A binder for this site on a bacterial antibiotic biosynthesis monooxygenase has to fit a mostly helical surface where leucine, alanine and phenylalanine lie beside charged side chains. The chemical problem is to cover the nonpolar groups while leaving each charge with water or a partner.

Target sequence: MIYGVVSVRVKAGKLREFLELFKSNAITVRQEKGCIQYIPVVDIDVSLPIQALDKNVVTILETWESLAALRDHFATPHMAAYFKKEKDLIEGVSLKMLQEA

Starting nanobody (VHH): QVQLVETGGGLVQAGGSLRLSCAASGNIKGIIEMGWFRQAPGKQRELVAAIFLDELTDYADSVKGRFTISRDNTKGSVYLQMNSLKPEDTAVYYCAAWDVLAGGSGYNYWGRGTQVTVSS

All structures and binding outcomes here are computed predictions, not measurements. Residues are numbered sequentially along each chain, without an antibody numbering scheme.

In the starting design, CDR1 sets Ile32 against target Phe74 and pairs Glu33 with target Arg71 in a salt bridge. From CDR2, Phe52 lies on target Leu70, Arg71 and Phe74, Glu55 on target Leu67, and Leu56 on target Leu67 and Ala68. From CDR3, Trp98 meets target Arg71, Phe74 and Ala75, Val100 meets target Phe74 and Phe83, and Ser105 rests on target Ala75. Each trial modifies the template, meaning the best design so far.

With Glu33→Tyr and Phe52→Met applied, predicted binding is greatly reduced. The replacements remove the CDR1 charge that pairs with target Arg71 and the CDR2 ring that covers target Leu70, Arg71 and Phe74. The variant has no reliable bound pose, so its new contacts are unknown, and this trial cannot divide the loss between the two changes.

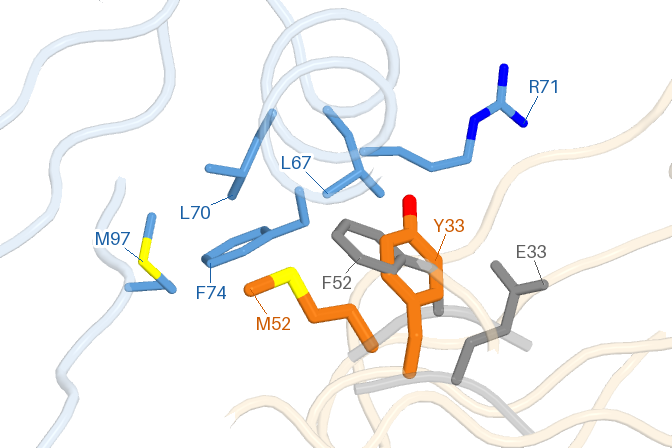
Glu33→Tyr and Phe52→Met near target Leu67, Leu70, Arg71, Phe74 and Met97, with old side chains gray, new ones orange and target residues blue. Here and below, any dashes link polar atoms that lie close in one sampled model; the text follows the consensus of the predictions, so the two can differ.

If Phe52→Ile is made, the binder is predicted to bind the target worse. Isoleucine keeps this CDR2 position hydrophobic, yet the model cannot place the variant with confidence. A short, branched side chain probably cannot reproduce the broad face that phenylalanine offers to target Leu70, Arg71 and Phe74.

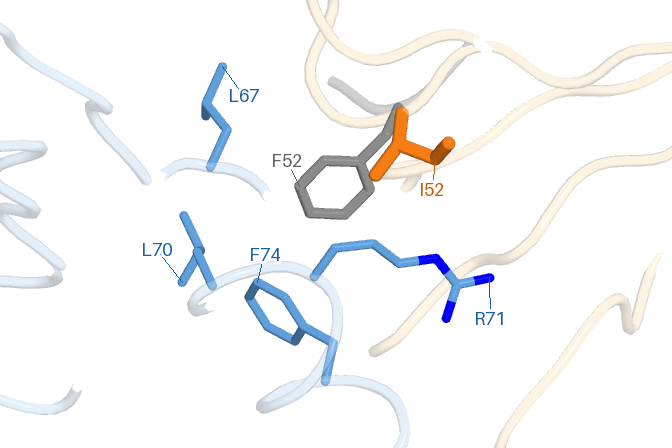
Phe52→Ile beside target Leu67, Leu70, Arg71 and Phe74.

Judged against the template, Leu56→Glu with Val100→Ile confers much weaker predicted binding. In CDR2, a carboxylate replaces the leucine lying on target Leu67 and Ala68, while in CDR3 the valine against target Phe74 and Phe83 grows by one carbon. Either a buried charge or crowding could be responsible, and no dependable pose emerges to distinguish them.

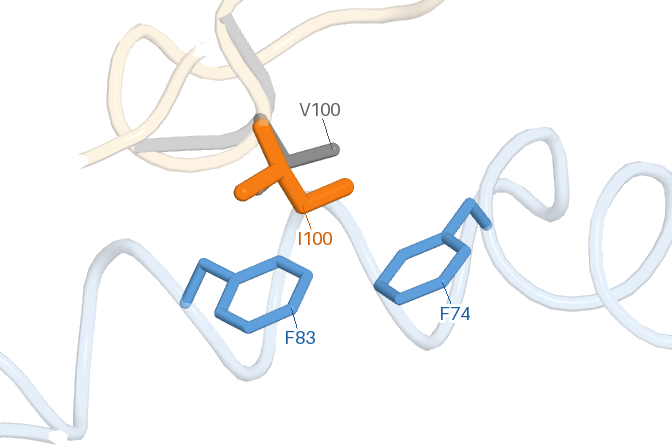
Val100→Ile near target Phe74 and Phe83, with the variant laid onto the template's pose.

Given Ile32→Tyr, the variant is expected to fall far short of the template in binding. The CDR1 isoleucine sits against target Phe74, whereas the tyrosine variant finds no convincing placement. Two aromatic rings can pack well together, but the long, rigid phenol may not fit the space here.

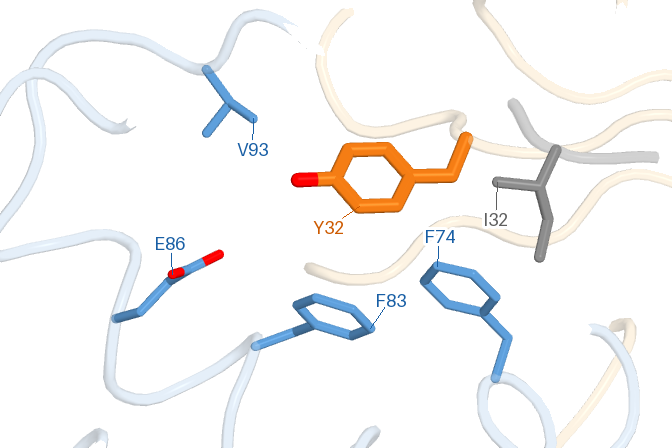
Ile32→Tyr among target Phe74, Phe83, Glu86 and Val93.

Modeling suggests that, upon Ile32→Val and Gly104→Leu, the binder retains about the same affinity. Valine keeps the contact with target Phe74, plausibly because it shares isoleucine's nonpolar, β-branched shape. In CDR3, Leu104 only grazes target Ala80, as the glycine does. The backbone of binder Leu101 gains a hydrogen bond to target Lys87 without a net benefit, and neither replacement is kept.

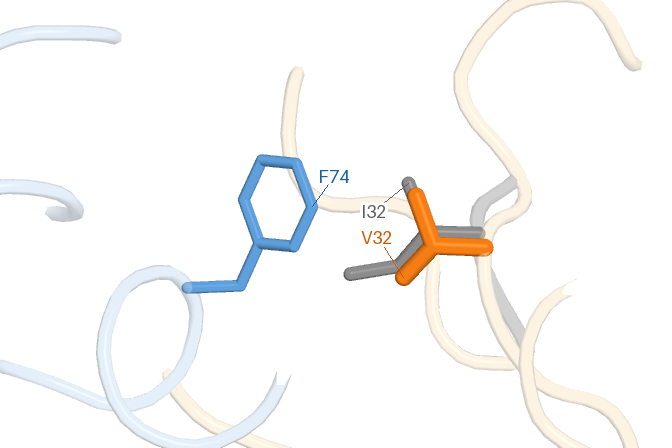
Ile32→Val next to target Phe74.

Carrying Ile28→Thr, the binder is essentially unchanged in predicted binding. Neither side chain at this CDR1 position makes a lasting contact with the target, which likely explains why a smaller, more polar residue matters so little. The template stays as it is.

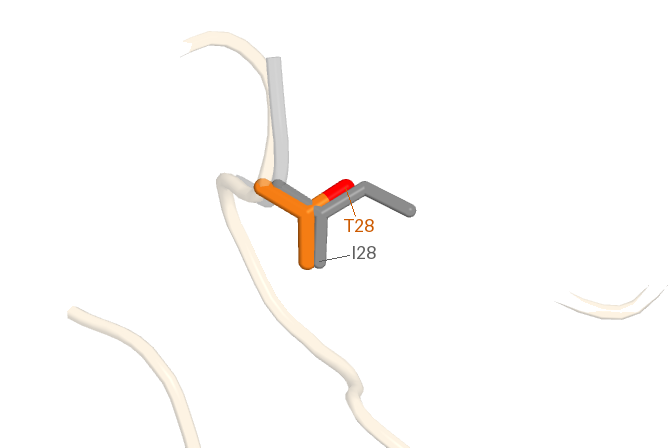
Ile28→Thr, with no target residue close enough to be drawn.

With Asp54→Gly applied, predicted binding is enhanced. Neither residue at this CDR2 position touches the target steadily, so the contacts do not explain the gain. Glycine removes a charge and allows more backbone conformations, which might help the loop settle. The replacement is carried forward, and in the new template binder Phe52 also reaches target Leu67.

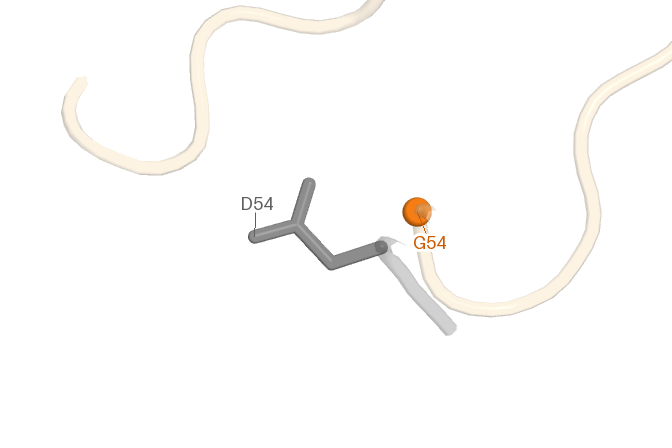
Asp54→Gly, with no target residue near enough to appear.

If Phe52→Leu is made, the binder is expected to bind far worse. The template's ring spans target Leu67, Leu70, Arg71 and Phe74, and with leucine there is no trustworthy pose. Taken with the isoleucine result, this suggests that hydrophobicity is not enough and that the patch favors a flat aromatic surface.

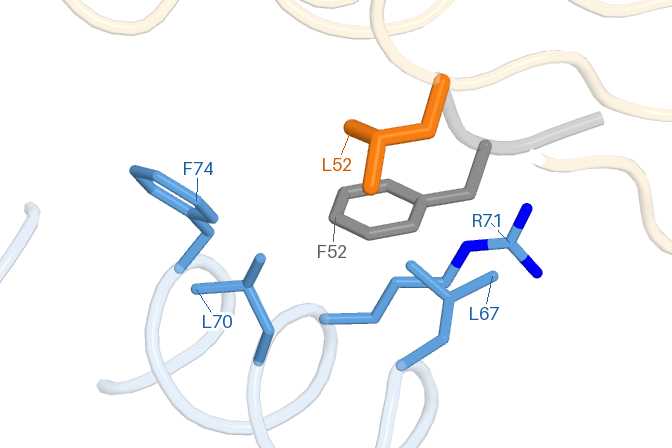
Phe52→Leu with target Leu67, Leu70, Arg71 and Phe74.

Judged against the template, Glu33→Tyr confers sharply diminished binding in the model. Tested alone, this CDR1 replacement is enough to leave the binder's placement uncertain. Tyrosine can form hydrogen bonds or stack with an arginine, but it has no negative charge, so the lost salt bridge to target Arg71 is the likely cause.

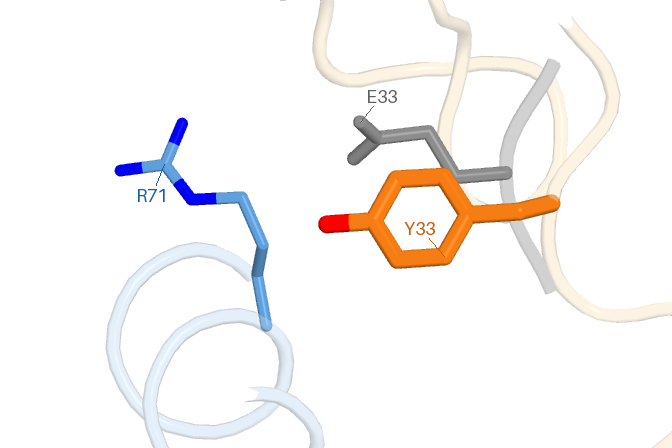
Glu33→Tyr beside target Arg71.

Given Ile32→Asn, the variant is expected to bind much less well than the template. Asparagine is close to isoleucine in length, but it offers a polar amide where target Phe74 otherwise meets hydrocarbon. No reliable pose results, perhaps because the amide would shed water without gaining a good hydrogen-bond partner.

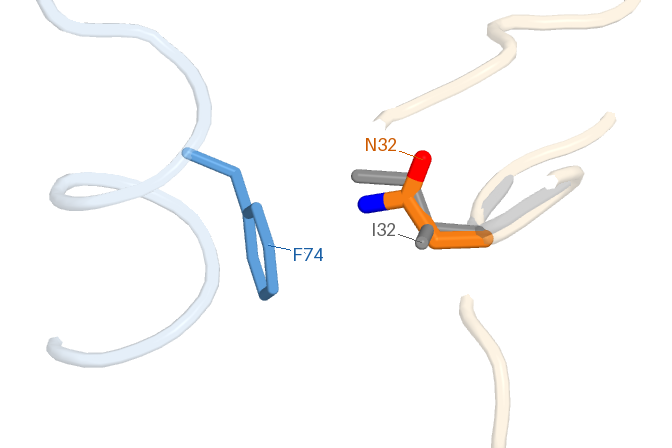
Ile32→Asn near target Phe74, with the variant superimposed on the template's pose.

Modeling suggests that, upon Val100→Asp, the binder loses a great deal of affinity. The CDR3 valine rests against target Phe74 and Phe83, and the aspartate variant cannot be positioned with any certainty. A carboxylate is costly to bury against phenyl rings, which probably accounts for the loss.

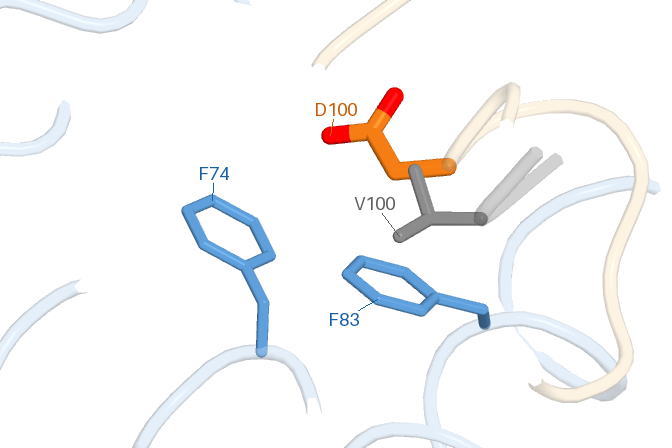
Val100→Asp alongside target Phe74 and Phe83.

Carrying Ile32→Leu and Phe52→Ser, the binder is severely impaired in predicted binding. Both original side chains touch target Phe74, and serine also withdraws the ring from target Leu67, Leu70 and Arg71. The bound arrangement is left unresolved. Earlier trials at binder position 52 make serine a plausible cause, but the effect of leucine at position 32 cannot be separated from it.

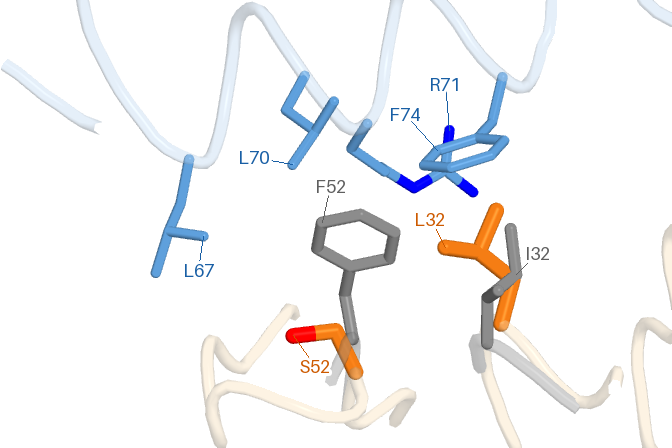
Ile32→Leu and Phe52→Ser near target Leu67, Leu70, Arg71 and Phe74, with the variant laid onto the template's pose.

With Glu55→Val and Ser105→Thr applied, binding is predicted to improve. In CDR2, valine only brushes target Leu67, against which the glutamate packs. In CDR3, the template's serine by now just skims target Ala75 and Ala80, whereas threonine sits against Ala75. Its added methyl may suit that small nonpolar residue, and removing a charge near target Leu67 may also help. Neither effect is isolated, and both replacements enter the template.

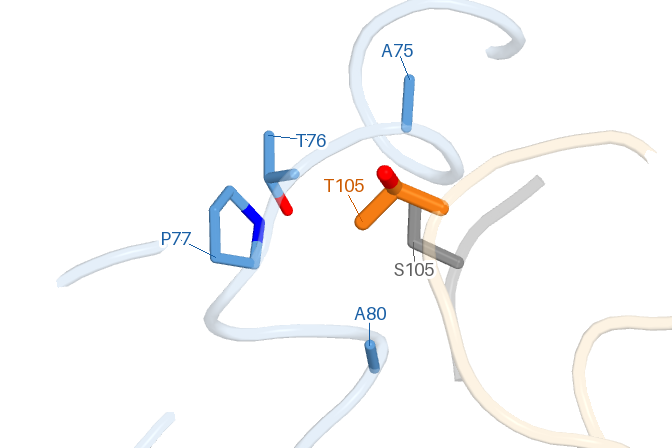
Ser105→Thr near target Ala75, Thr76, Pro77 and Ala80.

If Leu101→Tyr is made, the binder is predicted to bind the target better. The CDR3 leucine hardly reaches target Phe83, while tyrosine lies against target Phe83 and Lys87 and forms a hydrogen bond to target Glu86. It appears to match this mixed surface, with a ring for the phenyl group and lysine's hydrocarbon stem, and a hydroxyl for the carboxylate. Tyr101 joins the template.

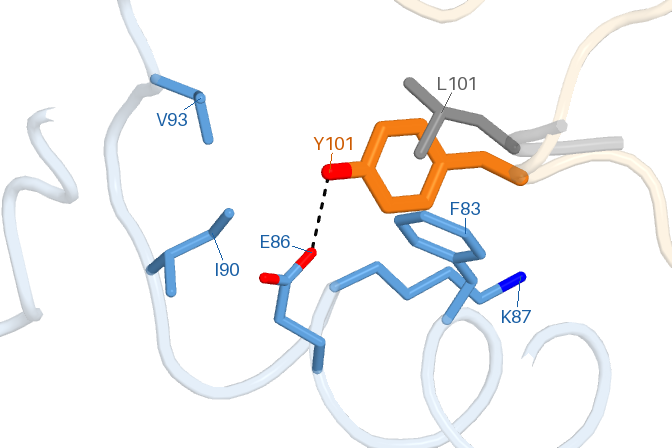
Leu101→Tyr among target Phe83, Glu86, Lys87, Ile90 and Val93.

Judged against the template, Val100→Tyr confers greatly diminished predicted binding. Tyrosine touches target Phe74 and Phe83 just as valine does, so the contacts alone do not account for the drop. One possibility is that the larger side chain crowds a space sized for valine and disturbs the fit around it.

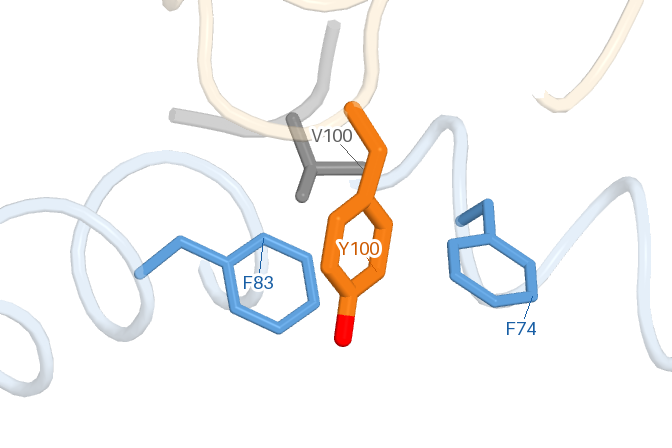
Val100→Tyr beside target Phe74 and Phe83.

Given Trp98→Met and Tyr101→Leu, the variant is expected to fall far below the template in binding. In CDR3, tryptophan covers target Phe74 and Ala75, but methionine holds no stable contact. Leucine gives up the packing on target Phe83 and the hydrogen bond to Glu86, and only grazes Lys87. Elsewhere, binder Asp58 gains packing and a salt bridge with target Arg71, and binder Thr105 trades target Ala75 for Ala80. Restoring leucine undoes an earlier gain, and the size of the drop suggests that losing the indole costs something too.

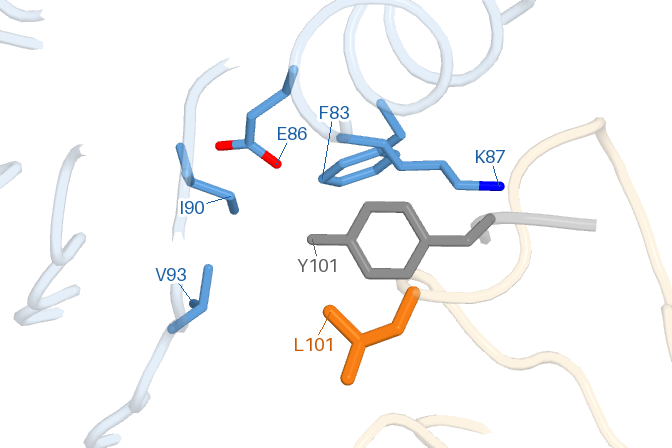
Tyr101→Leu with target Phe83, Glu86, Lys87, Ile90 and Val93.

Modeling suggests that, upon Thr105→Val, the binder keeps roughly the same affinity. The two side chains are similar in shape, and both rest on target Ala75. The hydroxyl therefore seems dispensable at this CDR3 position. The template retains threonine.

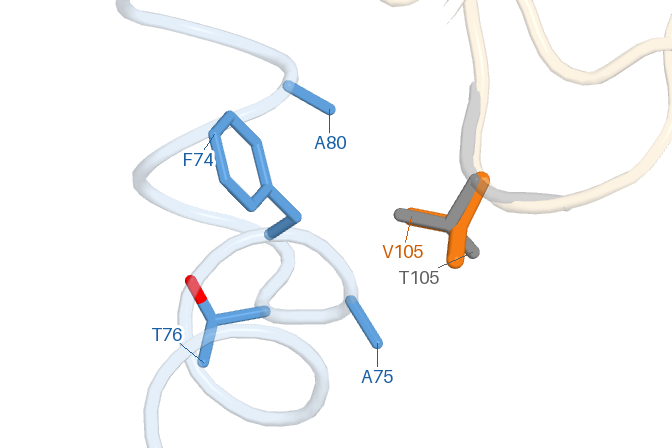
Thr105→Val near target Phe74, Ala75, Thr76 and Ala80.

Carrying Ile32→Val and Tyr101→Asn, the binder is impaired in predicted binding relative to the template. Valine again preserves the contact with target Phe74. The short asparagine loses target Phe83 and the hydrogen bond to Glu86, and scarcely reaches Lys87. The contacts point to binder position 101 as the likelier cause, although neither replacement is tested alone, and neither is kept.

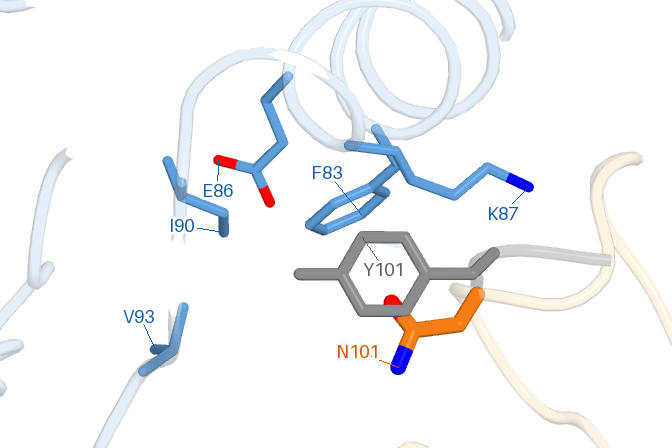
Tyr101→Asn among target Phe83, Glu86, Lys87, Ile90 and Val93.

The best design overall carries Asp54→Gly, Glu55→Val, Leu101→Tyr and Ser105→Thr. It is predicted to bind far better than the starting nanobody, and its interface is modeled with confidence.

Final sequence: QVQLVETGGGLVQAGGSLRLSCAASGNIKGIIEMGWFRQAPGKQRELVAAIFLGVLTDYADSVKGRFTISRDNTKGSVYLQMNSLKPEDTAVYYCAAWDVYAGGTGYNYWGRGTQVTVSS

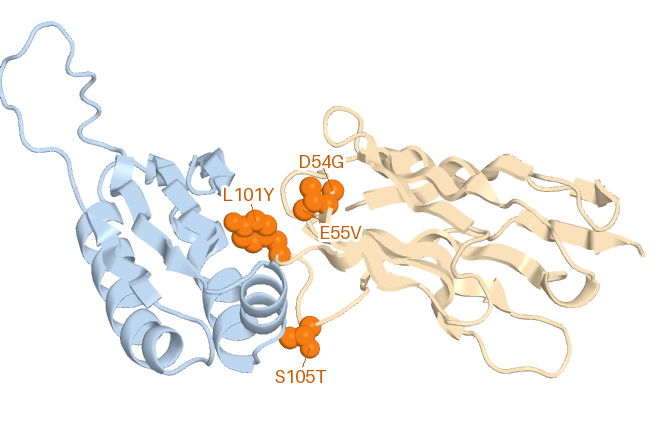
The whole final complex, with the target pale blue, the binder pale orange and the side chains that differ from the start as orange spheres.

The predictions favor a binder that surrounds target Phe74 with well-fitted nonpolar side chains and supplies a negative charge to target Arg71. On the binder, that means phenylalanine at 52, glutamate at 33, isoleucine or apparently valine at 32, valine at 100 and probably tryptophan at 98. Binder Leu56 covers target Leu67 and Ala68, though its separate contribution is untested.

Around that core, the predictions favor tyrosine at binder position 101, where it can pack against target Phe83 and Lys87 and reach Glu86. Threonine and valine serve about equally at 105, facing target Ala75. Glycine is preferred to aspartate at 54 despite making no steady contact, while valine at 55 is supported only in combination with threonine at 105. The replacements to avoid are aliphatic residues at 52, tyrosine in place of the charge at 33, and bulky or strongly polar side chains at 32 and 100.